The target is L-2-amino-thiazoline-4-carboxylic acid hydrolase from the Asgard group.

Target sequence: MKKEEYSKDTIEISYFDFLKEVYSGRIELIREMERVFGKDAVHNTIERYYEQRSVSSSSKMMEQEEPISTIEDFRTFLLKIDERPFMQKTMITEHPESDGKTVHRVVKQCMWADVFKELDASDIGDIMLCKTDFATASVFHPNVKLTRSKTLMAGDDCCDFIYSWEE

Starting minibinder sequence: MDFDFPQSNDEILDYVKENGEFSVTVGNATLTLIMDDDGTLTLIIEFSDDDDDDDDDDITIVFKGDPEDDELLVDFFQYIYYNLL

Predicted structure:
């Protein structure tokens, strides 16, 4: 065989290692920007960016979903999301009983939290991923509000999502 | 004839089974789902420079599907489209 170009052969990669490769380059760039421009300025900038991006993509996704009109519709929507095959491969979730005014979702394992922890970048992971959840709650429906006091990304034993329906 | 994206996992899977492939561009990546001759799915992710010339430096990642779980690769395709890129 004549060697005119590099190989286009493929390799096997796990979902975990794929995510690690995707995020590691971004983390390295962000860390260099922190060193040059200061952590606070960089973190404020990327927080705004990832929030806007997450709201935009979630809004686009919601255009194809059945309308959410009630708290029970919202509970059903969250269960549907957590039952998706990729979510089943990457997360372990629980859906505790709650009163008729709230929906609880507990994440016991999260592949993204594990990836960012291994990359020593949980502070960046919080900004890129976890913090965006508050803004996207309103995208699901204007009445949906999220509170969350614990995250796996921060080193807690779970992510404790509490959604309220506030008319 | 026209297939508007985004769609459900089942709609994407049906489209690929009927047409052999489905492709979209998001950011600097092209995502392609292909139905192989043996009935399995393949997901191809091609990263290219966003310059307007023809000479792209592509990085290609390929995921081979499991014939017993063809929705997983479709769902991963949608995750990448909405969240990763």
């Amino acid at each position: 065989m004549k060697k005119e170009e590099y190989s286009k052969d493929t390799i096997e990669i796990s979902y975990f290692d794929f995510l690690k490769e995707v995020y590691s380059g971004r983390i390295e760039l962000i860390r260099e920007m922190e060193r040059v421009f200061g952590k606070d300025a960089v973190h404020n900038t990327i927080e705004r960016y990832y929030e806007q991006r997450s709201v935009s993509s979630s809004s686009k996704m919601m255009e194809q979903e059945e309308p959410i009109s009630t708290i029970e519709d919202f509970r059903t929507f969250l269960l549907k999301i957590d039952e998706r095959p990729f979510m089943q491969k990457t997360m372990i979730t629980e859906h505790p009983e709650s009163d008729g005014k709230t929906v609880h979702r507990v994440v016991k394992q999260c592949m993204w939290a594990d990836v960012f922890k291994e990359l020593d970048a949980s502070d960046i992971g919080d900004i890129m991923l976890c913090k965006t959840d508050f803004a996207t709650a309103s995208v699901f429906h204007p009445n949906v509000k999220l509170t969350r006091s614990k995250t796996l990304m921060a080193g807690d034993d779970c992510c404790d999502f509490i959604y309220s329906w506030e008319e | 004839m026209d297939f508007d994206f985004p769609q459900s996992n089942d709609e994407i899977l049906d489209y690929v089974k009927e047409n052999g492939e489905f492709s979209v561009t998001v950011g600097n990546a092209t995502l392609t789902l292909i139905m192989d001759d043996d009935g399995t799915l393949t997901l191809i992710i091609e990263f290219s420079d966003d310059d307007d010339d023809d000479d792209d430096d592509d990085i290609t990642i390929v995921f081979k599907g499991d014939p017993e779980d063809d929705e997983l690769l479709v769902d991963f395709f949608q995750y990448i489209y909405y969240n990763l890129l």

All structures and outcomes here were predicted by computation and judged at the binding interface, not measured.

The first trial made the substitutions Y82H, L84W and L85F in the starting design, the initial baseline. The binder's Tyr82 had rested against the target's Lys60 and Met61, with a backbone hydrogen bond to Ser57. Leu84 had sat among the target's Phe18, Leu19, Val22 and Tyr23, its backbone bonded to Arg26 and Arg53, which Leu85 only grazed. Predicted affinity was lower, and no reliable pose emerged. Tryptophan may have been too bulky for the leucine's site, but the three effects could not be separated.

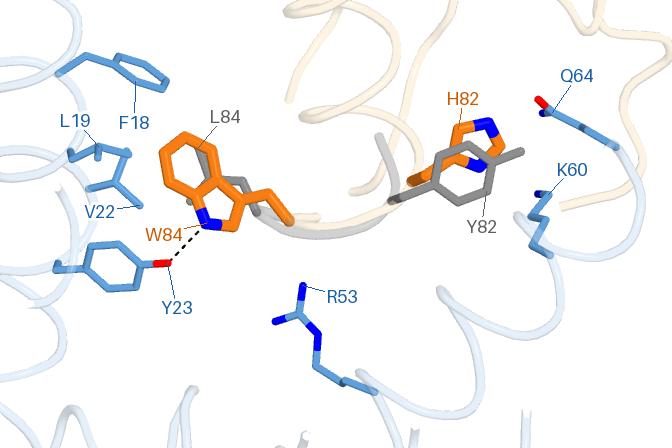
L84W and Y82H near the target's Phe18, Leu19, Val22, Tyr23 and Lys60, with old side chains gray, new ones orange and target residues blue. Here and below, any dashes link polar atoms that lie close in one sampled model; the text follows the consensus of the predictions, so the two can differ.

Trial 2 combined L72M, Y81D and Y82E, all in the binder's second helix. Leu72 had touched the target's Pro85 and Lys89, Tyr82 had lain against Lys60 and Met61, and Tyr81 had no lasting contact. The design scored far below the baseline and could not be placed with confidence. Trading two aromatic rings for acids may have cost packing and destabilized an already very acidic binder.

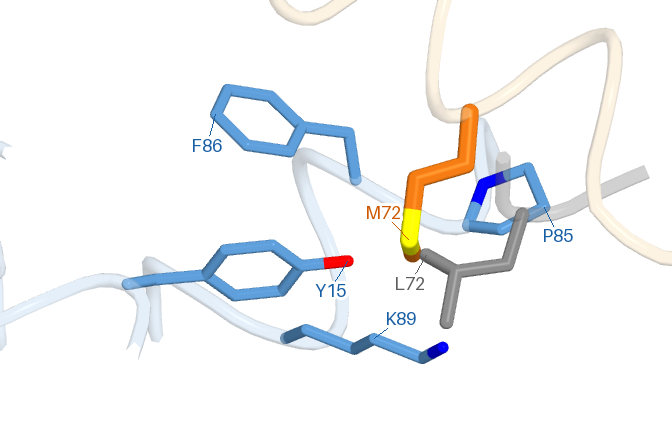
L72M beside the target's Tyr15, Pro85, Phe86 and Lys89.

In trial 3, N9R and I45V accompanied Y82N, another replacement of the tyrosine beside the target's Lys60 and Met61. Asn9 had brushed the target's Arg84, and Ile45, in the third strand, had touched Phe18. This was a poorer predicted binder, with an uncertain pose. The smaller residues at 45 and 82 plausibly buried less surface.

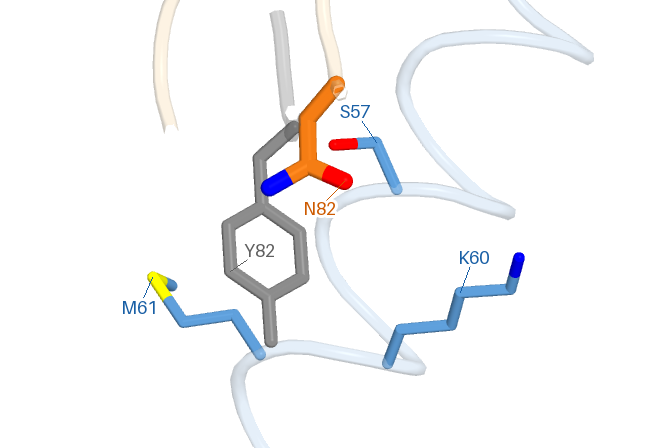
Y82N with the target's Ser57, Lys60 and Met61.

Trial 4 introduced I45R, D75M and Y81Q. Besides the Phe18 contact of Ile45 and the uninvolved Tyr81, this changed Asp75, which had lain against the target's Arg84, Pro85 and Phe86, forming a salt bridge with Arg84 and a hydrogen bond to the Phe86 backbone. The calculation strongly disfavored the design and gave no dependable pose. Methionine cannot replace a carboxylate's polar bonds, and arginine at 45 probably put a charge in hydrophobic surroundings.

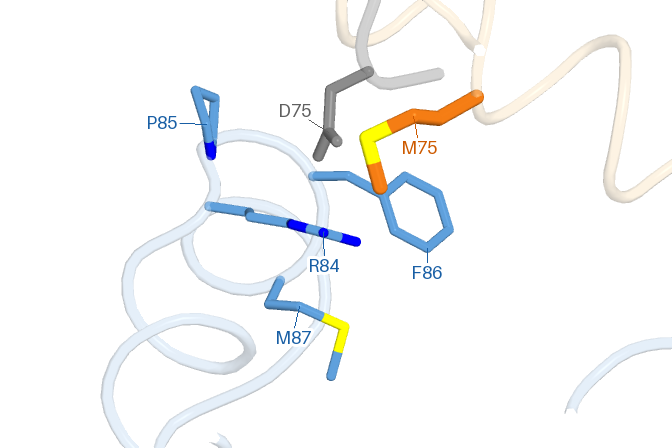
D75M next to the target's Arg84, Pro85, Phe86 and Met87.

Trial 5 made D55G and I59V in a binder loop and I80L in the second helix, where none of the old residues had touched the target consistently. Predicted affinity was higher, and this design became the baseline. Leu80 now reached the target's Phe18, and the binder's Leu72 gained Tyr15, while Gly55 and Val59 made no stable contacts. Leucine suits helices and branches farther from the backbone than isoleucine, which may have helped it meet the ring, although its effect was not isolated.

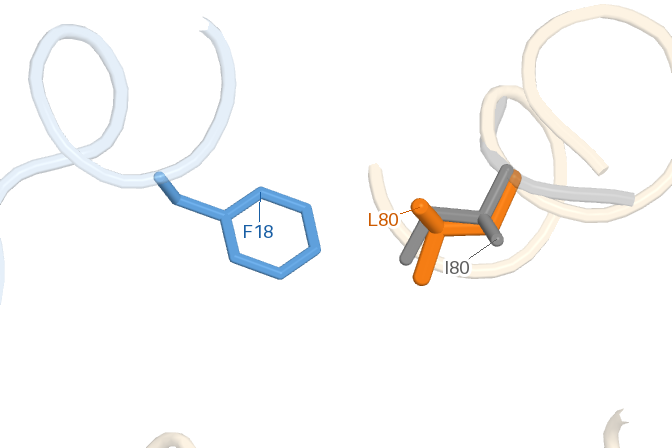
I80L and the target's Phe18.

Trial 6 tested L72I, Y79Q and L85F. Leu72 had nestled among the target's Tyr15, Pro85, Phe86 and Lys89. Tyr79 had touched Leu19, Phe86 and Trp112, hydrogen bonding to the last, and Leu85 had skimmed Arg53. The result was a much poorer predicted binder, whose position was unresolved. Glutamine can hydrogen bond, but probably could not replace a broad ring among these hydrophobic residues.

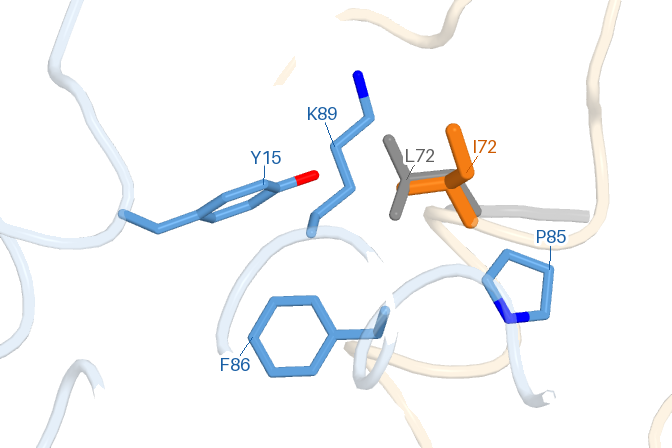
L72I with the target's Tyr15, Pro85, Phe86 and Lys89.

L80W, Y81Q and Y82N made up trial 7. Leu80 had touched the target's Phe18, Tyr81 nothing steadily, and Tyr82 the helix carrying Ser57, Lys60 and Met61. Predicted affinity was much lower, and the pose was unreliable. Tryptophan may have crowded Phe18. Every design lacking Tyr82 had also failed to dock confidently, suggesting a role for that ring.

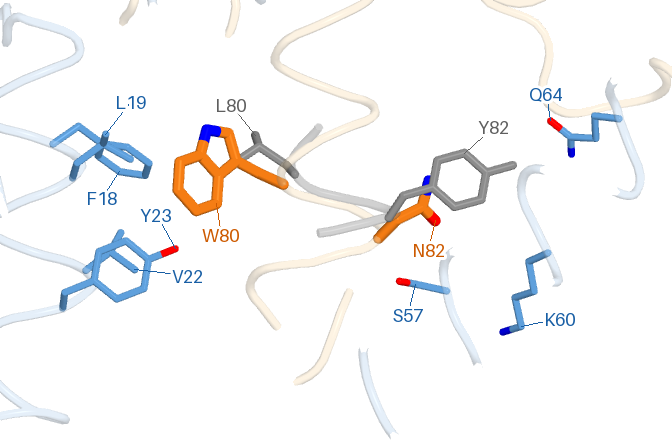
L80W and Y82N among the target's Phe18, Leu19, Val22, Tyr23, Ser57 and Lys60.

Trial 8 brought F3E, Q7T and L84F. Phe3 had no regular partner, Gln7 had grazed the target's Gln64, and Leu84 had fitted against Phe18, Val22 and Tyr23. The design scored below the baseline. Glu3 stayed uninvolved and Thr7 settled on Gln64. Phe84 kept the backbone bonds to Arg26 and Arg53 but lost Tyr23, while the binder's Glu71 left Pro85 and Tyr79 left Leu19. A rigid ring may have fitted less well than leucine and shifted the helix.

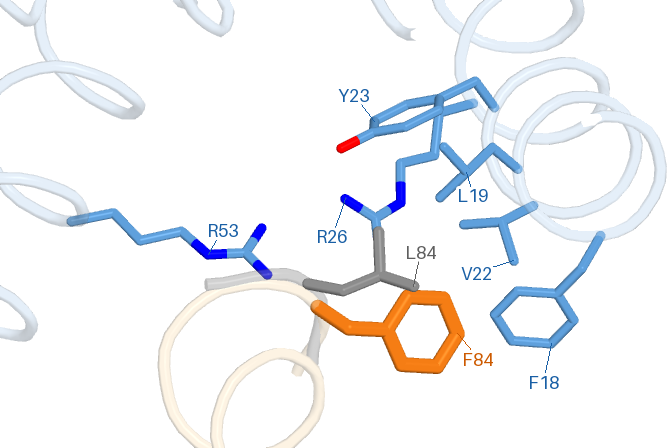
L84F amid the target's Phe18, Leu19, Val22, Tyr23, Arg26 and Arg53.

In trial 9, F3Y changed the uninvolved Phe3, I45T a residue touching the target's Phe18, and L72F the leucine between Tyr15, Pro85, Phe86 and Lys89. The combination was heavily disfavored by the calculation. Phe72 kept the same neighbors, Tyr3 brushed Lys60, and Tyr79 gained a hydrogen bond to Tyr23. However, Thr45 lost Phe18, and the binder's Val62, Phe63 and Asp75 lost Thr10, Ile13 and Pro85, respectively. Polar threonine and a bulkier residue at 72 could each have loosened the fit.

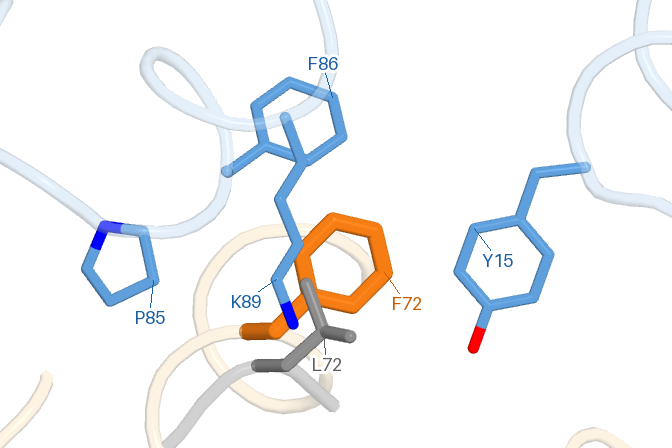
L72F against the target's Tyr15, Pro85, Phe86 and Lys89.

Trial 10 applied Q7D, F63Y and L84H. Gln7 had lightly touched the target's Gln64, Phe63 in the fourth strand had contacted Ile13, Tyr15 and Phe18, and Leu84 had met Phe18, Val22 and Tyr23. Predicted affinity was lower. Asp7 leaned on Gln64, and Tyr63 bonded to the Ile13 backbone but lost Phe18. His84 retained only a backbone bond to Arg53, and contacts along the second helix thinned. The new hydrogen bond apparently did not make up for the lost hydrophobic packing.

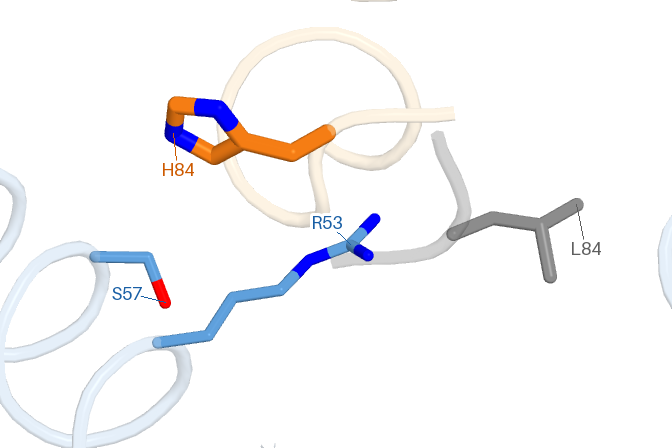
L84H near the target's Arg53 and Ser57, with the old binder superimposed on the new pose.

Trial 11 made D38E, G55D and E71K. Of the old residues, only Glu71 had steadily contacted the target, at Pro85. Predicted affinity was essentially unchanged, and the baseline was kept. Lys71 just grazed Pro85, and neither loop residue engaged. Tolerance of both the charge reversal and the restored Asp55 suggested that these positions mattered little.

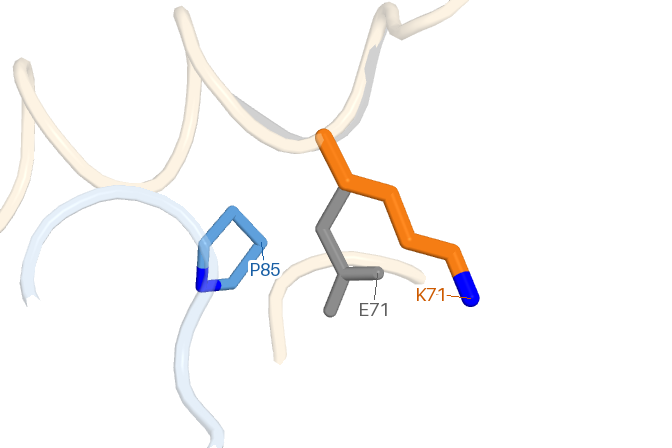
E71K beside the target's Pro85.

Trial 12 combined Q7R, D58Y and L85F, at loop positions that had only brushed the target's Gln64, Tyr6 and Arg53, respectively. The design scored above the baseline and replaced it. Phe85 reached Phe18 and bonded through its backbone to Arg53. The backbones of the binder's Arg7 and Ser8 bonded to Gln64, and Pro6 gained Glu63, though Leu72 lost Tyr15 and Tyr58 merely skimmed Ser7. The terminal ring plausibly extended the hydrophobic cluster. L85F had also appeared in trials 1 and 6, where its companions may have masked a benefit.

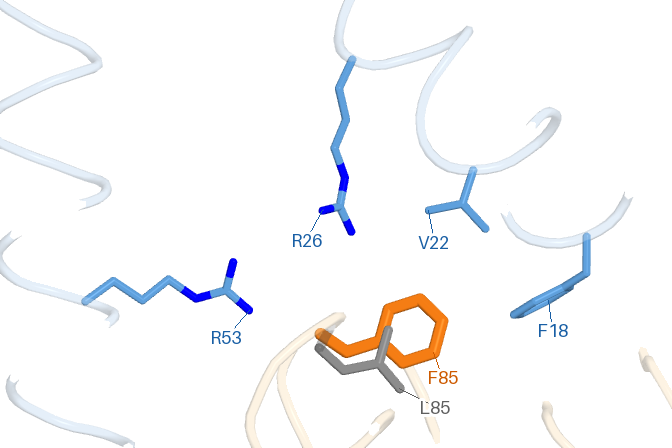
L85F with the target's Phe18, Val22, Arg26 and Arg53.

Trial 13 introduced T60M and I61P in the fourth strand and E68D in a loop. Ile61 had touched the target's Phe18, while Thr60 and Glu68 lacked steady partners. This was a better predicted binder, and all three substitutions were carried forward. Met60 lay against Thr10 and formed backbone-to-backbone hydrogen bonds with Asp9 and Ile11. Pro61 kept Phe18, and Asp68 remained uninvolved. The binder's Phe47 gained Phe18 and Val59 gained Thr10, while Pro6 left Glu63 and took over from Arg7 in bonding to Gln64. Closer pairing of the two strands probably helped, perhaps with proline restraining the backbone.

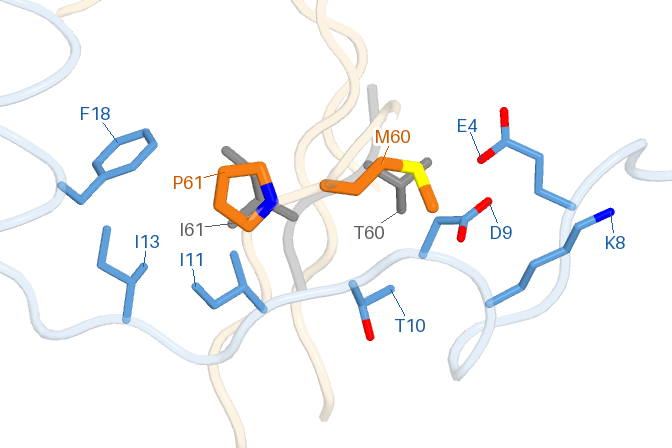
T60M and I61P alongside the target's Asp9, Thr10, Ile11, Ile13 and Phe18.

Trial 14 tested P6L, I34V and V62A. Pro6 had touched and bonded to the target's Gln64, Ile34 had no stable contact, and Val62 had rested on Thr10 and Glu12 while pairing with the Ile11 backbone. The design scored about level with the baseline, which stayed. Leu6 and Ser8 let go of Gln64, Val34 stayed clear, and the binder's Lys64 and Leu84 lost Glu12 and Phe18, respectively. Ala62 also lost Glu12 but added a backbone bond to Ile13, which may have offset these losses.

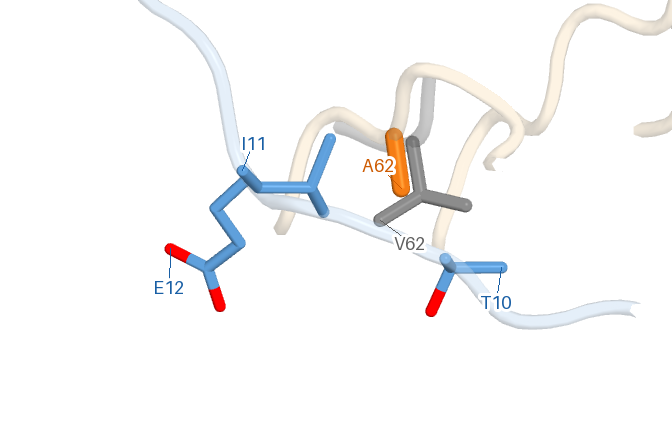
V62A opposite the target's Thr10, Ile11 and Glu12.

F63M, D75F and F76M followed in trial 15. Phe63 had contacted the target's Ile13, Tyr15 and Phe18, Phe76 had contacted Tyr15, Phe18 and Phe86, and Asp75 had bonded to Arg84 and the Phe86 backbone. Predicted affinity fell far lower, and no trustworthy pose remained. Losing central rings together with the salt bridge likely removed both shape fit and polar anchoring.

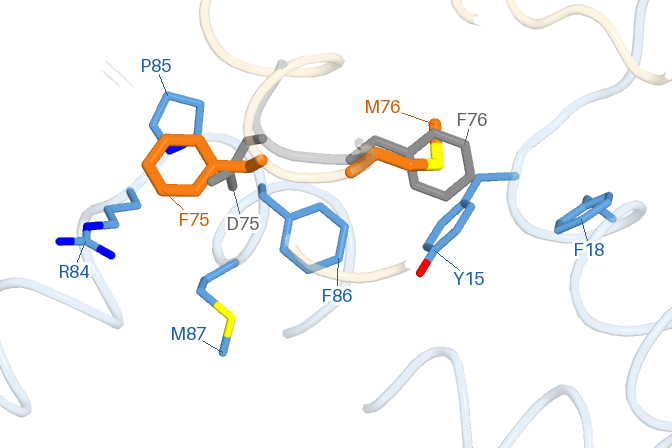
D75F and F76M near the target's Tyr15, Phe18, Arg84, Pro85 and Phe86.

Trial 16 made M60S, L72M and F85W. Met60 had touched the target's Thr10, Leu72 the site around Tyr15 and Phe86, and Phe85 both Phe18 and Val22. The calculation disfavored this design. Ser60 preserved the strand pairing but lost Thr10, and Met72 kept leucine's neighbors. Trp85 held only its backbone bond to Arg53, and the binder's Phe47 and Tyr79 lost Phe18 and Leu19, respectively. Serine was probably too small, and tryptophan too large, to maintain the packing.

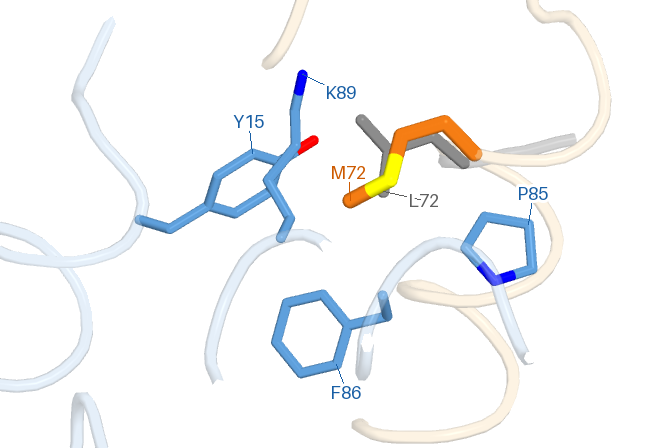
L72M among the target's Tyr15, Pro85, Phe86 and Lys89.

Trial 17 combined T32E, I45V and L72Y. Thr32 had no consistent partner, Ile45 had touched the target's Phe18, and Leu72 had met Tyr15, Pro85, Phe86 and Lys89. The design scored far below the baseline. Glu32 stayed away and Val45 kept Phe18, but Tyr72 lost Phe86, Asp75 lost Pro85, and Ser8 lost its bond to Gln64. As with Phe72, a ring may have displaced the nearby Asp75, though these modest changes did not fully explain so large a drop.

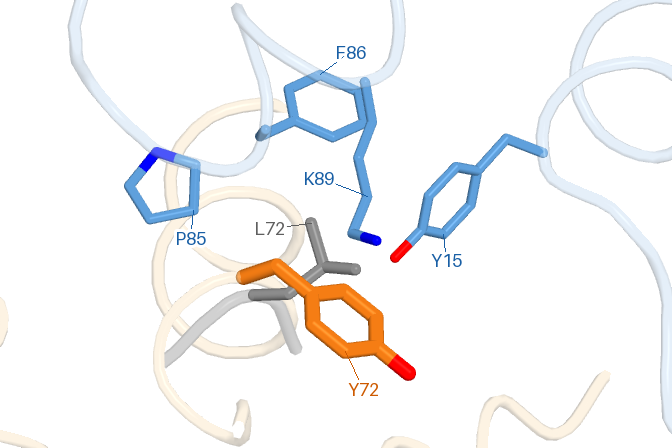
L72Y beside the target's Tyr15, Pro85, Phe86 and Lys89.

The best design came from trial 13 and carried D55G, I59V, I80L, Q7R, D58Y, L85F, T60M, I61P and E68D. It had a confidently modelled interface and was a far better predicted binder than the start.

Final sequence: MDFDFPRSNDEILDYVKENGEFSVTVGNATLTLIMDDDGTLTLIIEFSDDDDDDGDDYVMPVFKGDPDDDELLVDFFQYLYYNLF

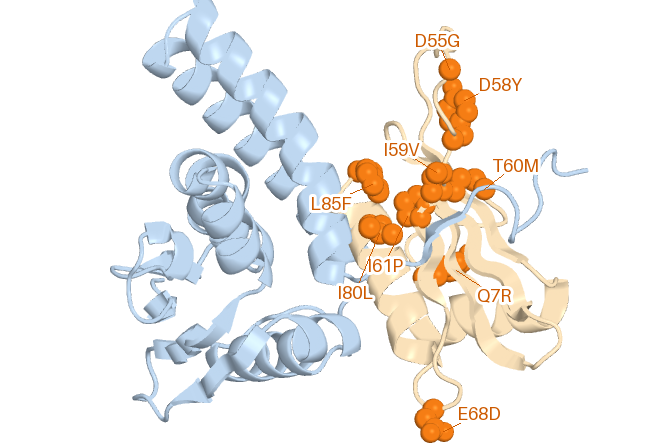
The final complex, with the target pale blue, the binder pale orange and side chains differing from the start as orange spheres.

Overall, the predictions favored a close hydrophobic fit around the target's Phe18, supplied by the binder's Ile45, Phe47, Pro61, Phe63, Phe76, Leu80, Leu84 and Phe85. They favored leucine at 72 near Tyr15 and Phe86, an acid at 75 for Arg84 and the Phe86 backbone, tyrosine at 79 for Trp112, and tyrosine at 82 near Ser57. At the edges, they favored backbone pairing of binder residues 60 and 62 with the target's Asp9 and Ile11, and backbone bonds from the binder's C-terminal end to Arg26 and Arg53. Binder positions 38, 55 and 71 appeared tolerant. The calculation disfavored designs with rings at 72 or 84, tryptophan at 80 or 85, smaller or polar residues at 45, or replacements for Asp75, Tyr79 or Tyr82. Because substitutions always came in groups, each single-position preference remained an inference.